# Binder substitutions against a RelE/ParE family toxin

The target is a type II toxin-antitoxin system RelE/ParE family toxin from Alphaproteobacteria.

Target sequence: MTKRYRTTREAENDIIRLYLEGYERFGPNQADVYAAGLIAAIEMLAEHPTMVRERRELKPPVRIHRYGSHVIVYMIEDQGIAILRVRYGRENWSGDPLGRRNT

Starting minibinder: MKEVMEFVEEAEKEGITFPKQMQLLQLQKKIKKYEKIFKESLKAIHKAVEKFKKKMKKGKGLDEDEEIDKLRKVLRKIGKKSVKKVRAA

Modelled complex:
């Protein structure tokens, strides 16, 4: 049974932002490769949702998985995972994991 | 992938007969059709990104978050067209 994932509107926009940045800095081919790899990482998290511990010290508690220069912020749902944000890894996401500012 | 796995399972059960080998040619043709559709989709995505970049360079006072949200909707439209083409193929 394949586990499902969904992205919030905010997470989808985060992915678009990182795509645009990679496109500008490294060109379309590298942006395509990085974004596809990010999606593959999300699919892996959906397959093994508990392999990353829940960070109960964060507000709200979420699970954090690093991919390249970014971190994937997600939570487990009944039928899979919800991707809440994709943050740049050097941001202070530990103080504000869902971010009040876009990355 | 389901279609490929069904082929593998049938071939293991029945053996690799000449008709099964010719079935690989039909599968290859379908894969080529999908590749063309996705290549065109990716070109459309790149064009949408280039249009966005030009708009942001020329525009003053544009809200980046609002413009990214508009781009999201454009990208979703491109994706819907590709899915339609795959289903028709």
């Amino acid at each position: 049974m394949t586990k499902r994932y969904r992205t919030t509107r905010e997470a989808e926009n985060d992915i678009i932002r990182l795509y645009l940045e990679g496109y500008e800095r490294f060109g379309p081919n590298q942006a395509d490769v990085y974004a596809a790899g990010l999606i593959a990482a999300i699919e892996m998290l959906a397959e093994h949702p508990t392999m990353v511990r829940e960070r109960r010290e964060l507000k709200p508690p979420v699970r954090i998985h690093r991919y390249g220069s970014h971190v994937i912020v997600y939570m487990i749902e009944d039928q899979g995972i919800a991707i809440l944000r994709v943050r740049y890894g050097r941001e202070n996401w530990s103080g504000d994991p869902l971010g009040r500012r876009n990355t | 992938m389901k279609e490929v796995m069904e082929f593998v399972e049938e071939a293991e059960k029945e053996g690799i007969t000449f008709p099964k080998q010719m079935q690989l040619l039909q599968l290859q043709k379908k894969i080529k059709k999908y590749e063309k559709i996705f290549k065109e989709s990716l070109k459309a995505i790149h064009k949408a990104v280039e249009k966005f970049k030009k708009k942001m360079k020329k525009g003053k006072g544009l809200d980046e978050d609002e413009e990214i949200d508009k781009l999201r909707k454009v990208l979703r439209k491109i994706g819907k067209k590709s899915v339609k083409k795959v289903r028709a193929a």

All structures and binding outcomes here are computed predictions, not laboratory measurements.

## p.Lys53Arg and p.Leu71Val

Q: How do these binder substitutions compare with the starting design, our first reference?

A: Predicted affinity is about unchanged, so the reference stays. In helix 3, Arg53 keeps lysine's positive charge, its salt bridge to target Glu24 and its contact with target Tyr23. In helix 4, the shorter Val71 still reaches target Ile16 but loses Leu20.

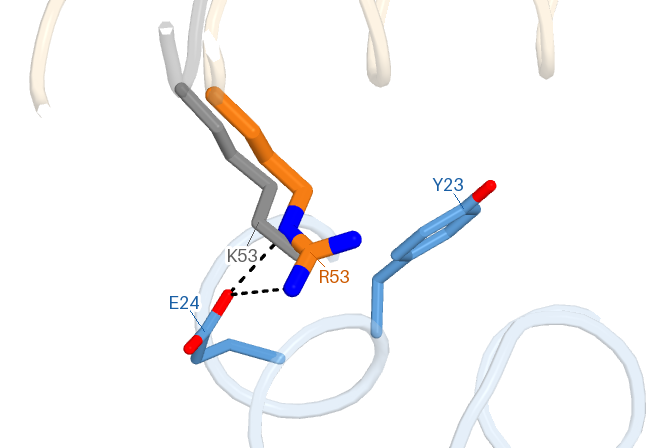
The p.Lys53Arg site beside target Tyr23 and Glu24, with the old side chain gray, the new one orange and target residues blue. Only one of the repeated predictions is pictured each time, with dashes for its possible hydrogen bonds; the text goes by what most predictions agree on, which may be fewer bonds.

## p.Val49Asp and p.Arg72Leu

Q: What happens with an acid in helix 3 and leucine in helix 4?

A: Predicted affinity falls sharply, and the variant has no reliable placement. Val49 sits against target Tyr19, Leu20 and Tyr23, a hydrophobic patch that probably disfavors a charge. Arg72 lies along target Arg9, Glu12 and Ile16 and hydrogen-bonds to Asn13, which leucine's side chain cannot do. Either substitution could be responsible.

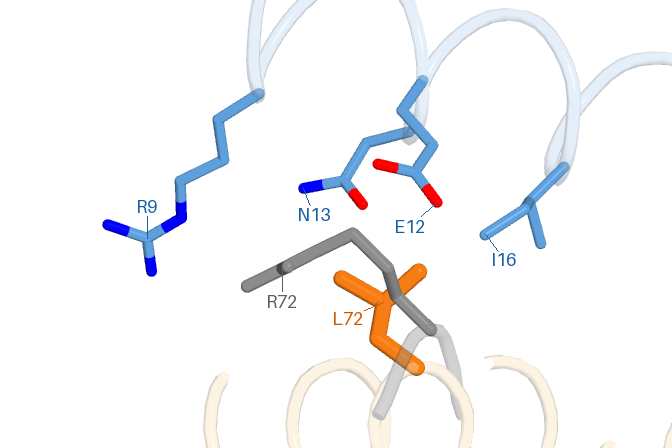
The p.Arg72Leu site, laid onto the earlier design's pose, with target Arg9, Glu12, Asn13 and Ile16.

## p.Leu42Ala and p.Leu75Val

Q: What comes of shortening a leucine in each of helices 3 and 4?

A: The pair is predicted to stabilize the complex and becomes the reference. Ala42 mostly withdraws from target Asp32, while Val75 keeps the contact with target Ile16. Binder His46 now rests against Asp32, and binder Arg72 gains a salt bridge to target Glu12. The smaller side chains may let their neighbors settle closer.

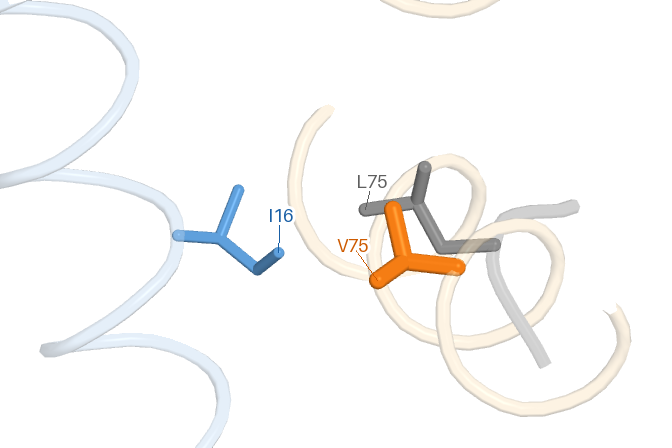
The p.Leu75Val site beside target Ile16.

## p.Lys53Gln and p.Val75Phe

Q: How does a neutral residue at 53 combine with an aromatic one at 75?

A: Predicted affinity holds about level, and neither is kept. Lys53 leans on target Tyr23, whereas Gln53 only grazes that area. Phe75 meets target Ile16 as valine does. The binder's His46–Asp32 packing, Leu71–Ile16 contact and Arg72–Glu12 salt bridge to the target disappear without evident cost.

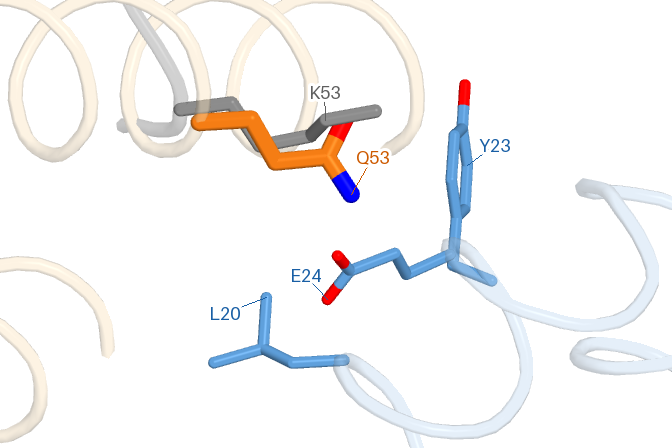
The p.Lys53Gln site with target Leu20, Tyr23 and Glu24.

## p.Val49Ala and p.Arg72Met

Q: What do alanine at 49 and methionine at 72 do?

A: They are expected to hurt badly, and no dependable pose emerges. Alanine probably covers too little of the target's Tyr19, Leu20 and Tyr23 patch. Methionine is long like arginine but cannot replace its salt bridge to target Glu12.

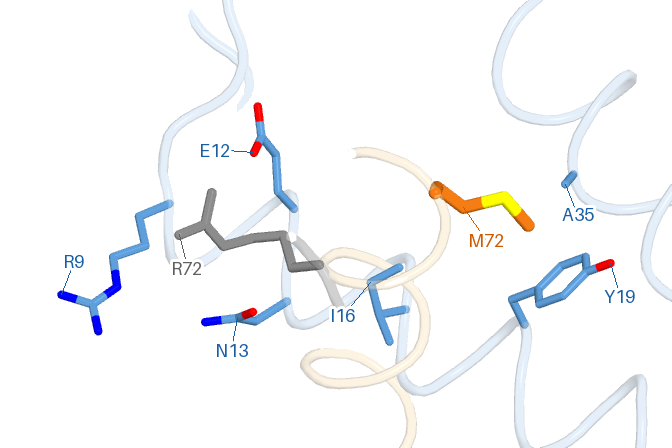
The p.Arg72Met site, laid onto the earlier design's pose, with target residues including Arg9, Glu12, Asn13 and Ile16.

## p.Val49Trp and p.Arg72Lys

Q: And with tryptophan and lysine at those positions?

A: This variant is predicted to destabilize the complex severely, leaving its placement uncertain. Tryptophan may crowd the patch valine fits. Lysine retains the charge but lacks arginine's broad hydrogen-bonding group, which reaches target Glu12 and Asn13. Since these positions have changed together each time, their effects cannot be separated.

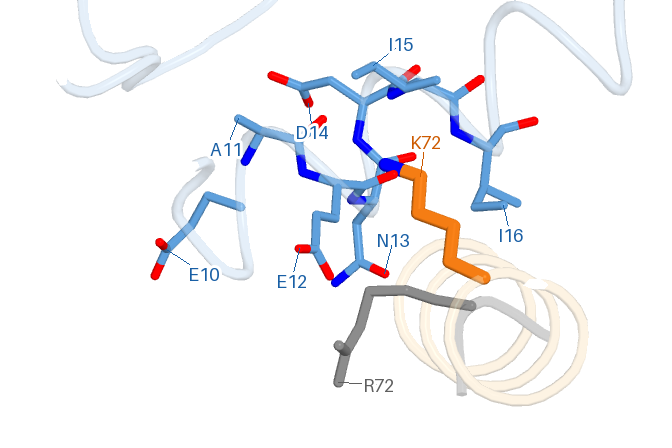
The p.Arg72Lys site, laid onto the earlier design's pose, with the target stretch from Glu10 to Ile16.

## p.Leu71Trp and p.Val75Phe

Q: How does helix 4 fare with two aromatic substitutions?

A: Predicted affinity falls steeply, with no trustworthy pose. In the reference, both positions touch target Ile16, and Leu71 also meets target Leu20. Phe75 is tolerated in an earlier variant, so the likely problem is the bulk of Trp71, alone or beside phenylalanine.

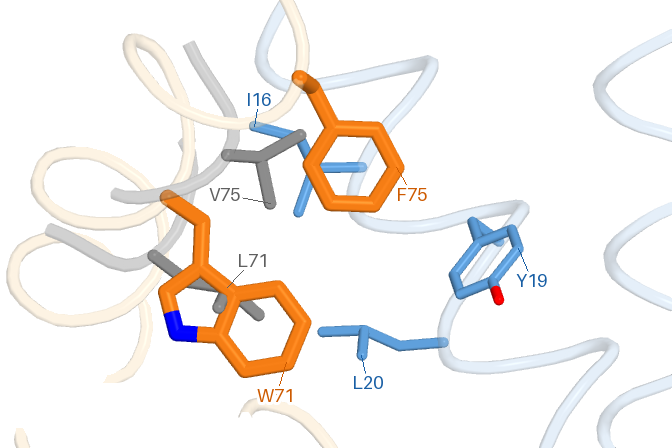
The p.Leu71Trp and p.Val75Phe sites with target Ile16, Tyr19 and Leu20.

## p.Gln28Leu and p.Lys53Gln

Q: What if glutamine at 53 comes with leucine in helix 2?

A: Predicted affinity rises, making this the reference. Gln53 trades lysine's contact with target Tyr23 for a hydrogen bond to the backbone of target Leu20. Position 28 has no stable target contact before or after. Binder Thr17 and Phe18 now engage target Glu12, although binder Ile68 and Val75 leave target Ile16 and binder His46 loses its packing against target Asp32. Leu28 might help indirectly by repositioning helix 2.

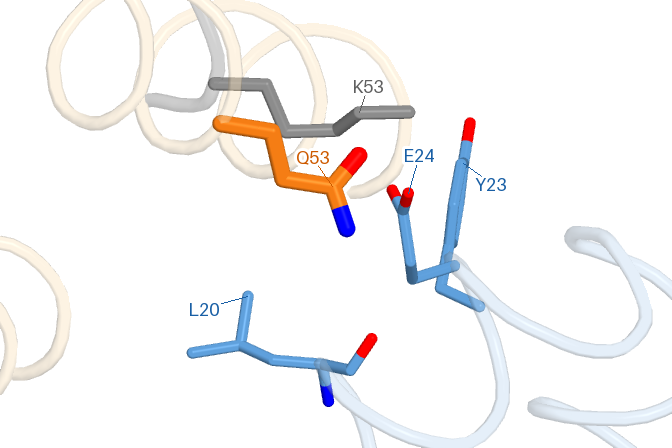
The p.Lys53Gln site with target Leu20, Tyr23 and Glu24.

## p.Phe7Leu, p.Ala42Leu and p.Ser82Thr

Q: What follows from restoring Leu42 alongside substitutions in helices 1 and 4?

A: The trio is expected to help and is carried forward as the reference. Leu42 regains target Asp32 as binder Met22 leaves it, and binder Ile68 returns to target Ile16. Positions 7 and 82 stay off the interface. Leucine's longer reach may contribute, but the earlier gain with Ala42 argues against a simple size rule.

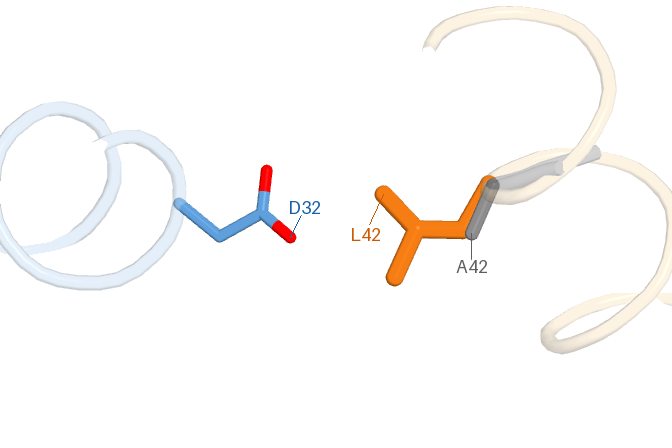
The p.Ala42Leu site beside target Asp32.

## p.Asp69Gln and p.Arg72Trp

Q: What is the effect of removing two charges from helix 4?

A: A large destabilization of the complex is predicted. Gln69 hydrogen-bonds to target Arg9 but loses aspartate's salt bridge there and its bond to target Asn13. Trp72 still touches target Glu12 and Ile16, while binder Phe18 loses Glu12 and binder Lys20 loses target Tyr5. Removing Arg72's positive charge from beside target Arg9 apparently cannot compensate.

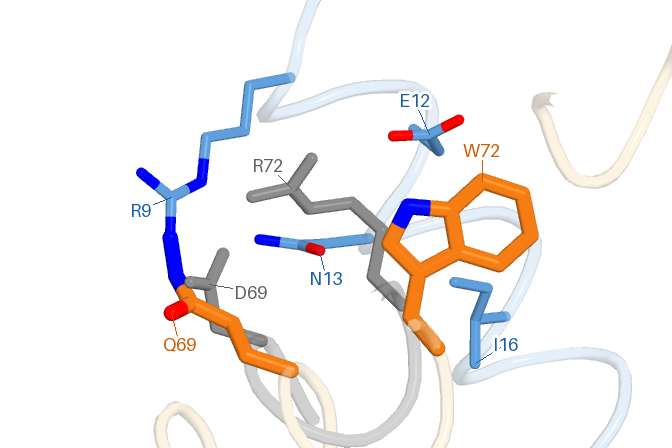
The p.Arg72Trp and p.Asp69Gln sites with target Arg9, Glu12, Asn13 and Ile16.

## p.Gln26Gly, p.Ser41Thr and p.Gln53Arg

Q: How do these substitutions in helices 2 and 3 play out?

A: Predicted affinity falls a long way. Gly26 gives up glutamine's contact with target Ala36, and position 41 remains off the interface. Arg53 touches target Tyr23 and forms a salt bridge with Glu24, and binder Arg72 bridges to target Glu12, yet binder Thr17 and Phe18 lose Glu12. With Arg53 tolerated earlier, a plausible cause is flexible glycine loosening helix 2.

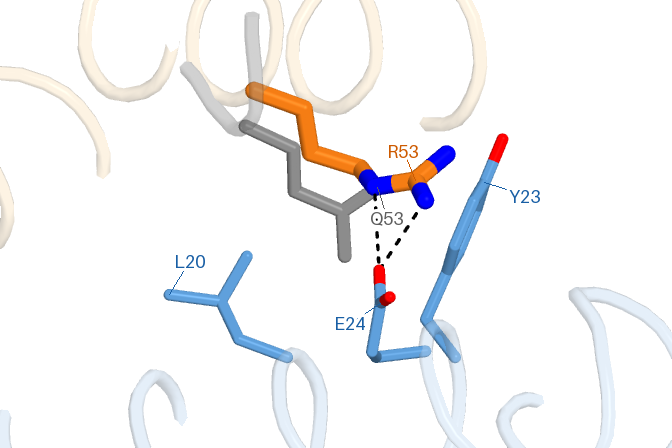
The p.Gln53Arg site with target Leu20, Tyr23 and Glu24.

## p.Lys32Pro and p.Gly59Ala

Q: What do proline in helix 3 and alanine in a loop change?

A: Predicted affinity hardly moves, and the reference stands. Neither binder position holds a lasting target contact, before or after. Proline often disrupts helices, but no penalty is apparent here.

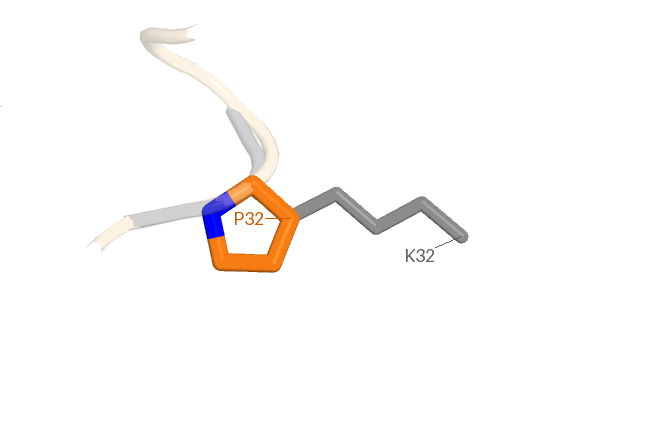
The p.Lys32Pro site, with no target residue close enough to draw.

## p.Gln23Arg, p.Ile45Phe and p.Arg76Asn

Q: What results from one substitution each in helices 2, 3 and 4?

A: Together they are expected to hurt. Binder Gln23 hydrogen-bonds to target Tyr5 and Glu43 and touches Ile39; arginine offers only a salt bridge to Glu43. Asn76 loses arginine's salt bridge to target Glu12. Phe45 keeps target Tyr19, but binder Val49 loses target Leu20 and binder Leu71 loses target Ile16. The new salt bridge seems insufficient to offset these losses.

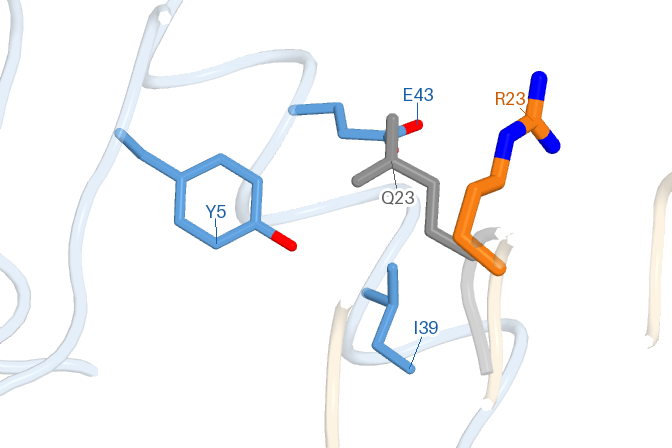
The p.Gln23Arg site with target Tyr5, Ile39 and Glu43.

## p.Leu42Ile and p.His46Phe

Q: How does helix 3 respond to isoleucine and phenylalanine?

A: The pair is predicted to destabilize the complex greatly, and the pose becomes unreliable. His46 hydrogen-bonds to target Tyr19 and Asp32 while resting against Tyr23 and Pro28. Phenylalanine supplies a ring without those polar atoms, a likely liability. Ile42's different branching beside target Asp32 could also matter.

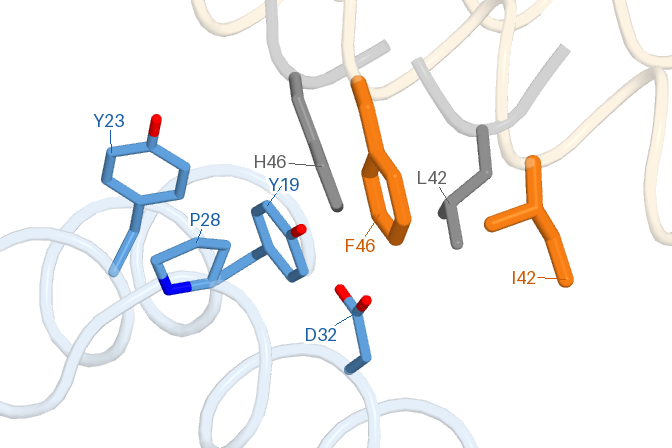
The p.His46Phe and p.Leu42Ile sites with target Tyr19, Tyr23, Pro28 and Asp32.

## p.Glu10Gln, p.Pro19Tyr and p.Glu50Ala

Q: What happens when a proline and two glutamates are replaced?

A: Predicted affinity falls markedly. Binder Pro19 nestles against target Ile15 and Ile39. Tyrosine leaves Ile15, reaching target Tyr5 and Ile42 and hydrogen-bonding to the Ile39 backbone. Ala50 loses glutamate's hydrogen bond to target Tyr23, and Gln10 loses a faint contact with target Arg4. Binder Phe18, Gln23 and Ile45 also shed contacts, suggesting a disturbed fit.

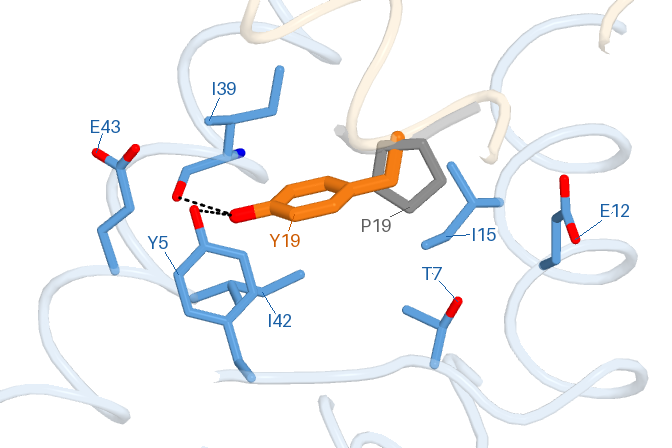
The p.Pro19Tyr site with target residues including Tyr5, Ile15, Ile39 and Ile42.

## p.Glu10Leu and p.Met22Ile

Q: What about leucine in helix 1 and isoleucine in helix 2?

A: They are expected to hurt substantially. Leu10 drops the marginal contact with target Arg4, and Ile22 no longer reaches target Ile39 as methionine does. Binder Thr17 and Phe18 release target Glu12, while binder Arg72 gains it and binder Val75 regains target Ile16. Shorter, branched isoleucine may unseat helix 2, though position 10 could contribute.

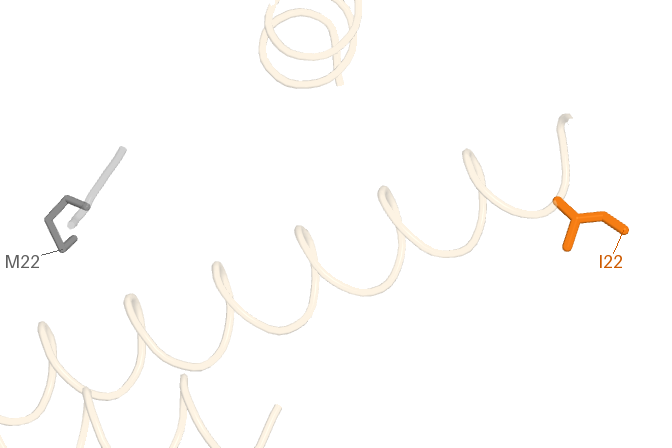
The p.Met22Ile site, with the old binder laid onto the new pose and no target residue close enough to draw.

## What the target favors

The best design carries p.Phe7Leu, p.Gln28Leu, p.Lys53Gln, p.Leu75Val and p.Ser82Thr, with Leu42 restored. Its predicted affinity is far above the starting design's, and its interface is modelled with confidence.

Final minibinder: MKEVMELVEEAEKEGITFPKQMQLLQLLKKIKKYEKIFKESLKAIHKAVEKFQKKMKKGKGLDEDEEIDKLRKVVRKIGKKTVKKVRAA

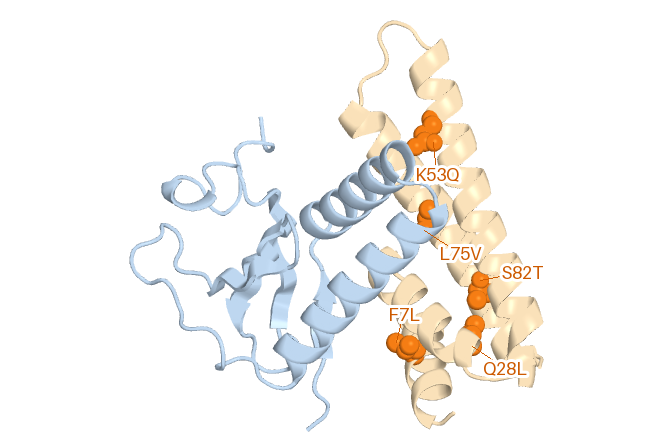
The final complex, with the target pale blue, the binder pale orange and side chains that differ from the start as orange spheres.

Because substitutions come in groups, preferences at single positions are inferences. The predictions favor medium-sized hydrophobic side chains at binder positions 45, 49, 68 and 71, covering target Ile16, Tyr19, Leu20 and Tyr23. Around them they favor matched polar groups: binder His46 for target Tyr19 and Asp32, Glu50 for Tyr23, Asp65 for Arg17, Asp69 for Arg9 and Asn13, and arginines at 72 and 76 near Glu12.

Helix 2 appears to provide another anchor, with binder Phe18 at target Glu12, compact Pro19 and flexible Met22 at Ile39, and Gln23 bonding to Tyr5 and Glu43. Binder positions 53 and 75 are more forgiving. The predictions argue against tryptophan at 49 or 71, a charged or tiny residue at 49, replacing His46 or Arg72, and gaining a salt bridge at the expense of helix 2's hold on the target.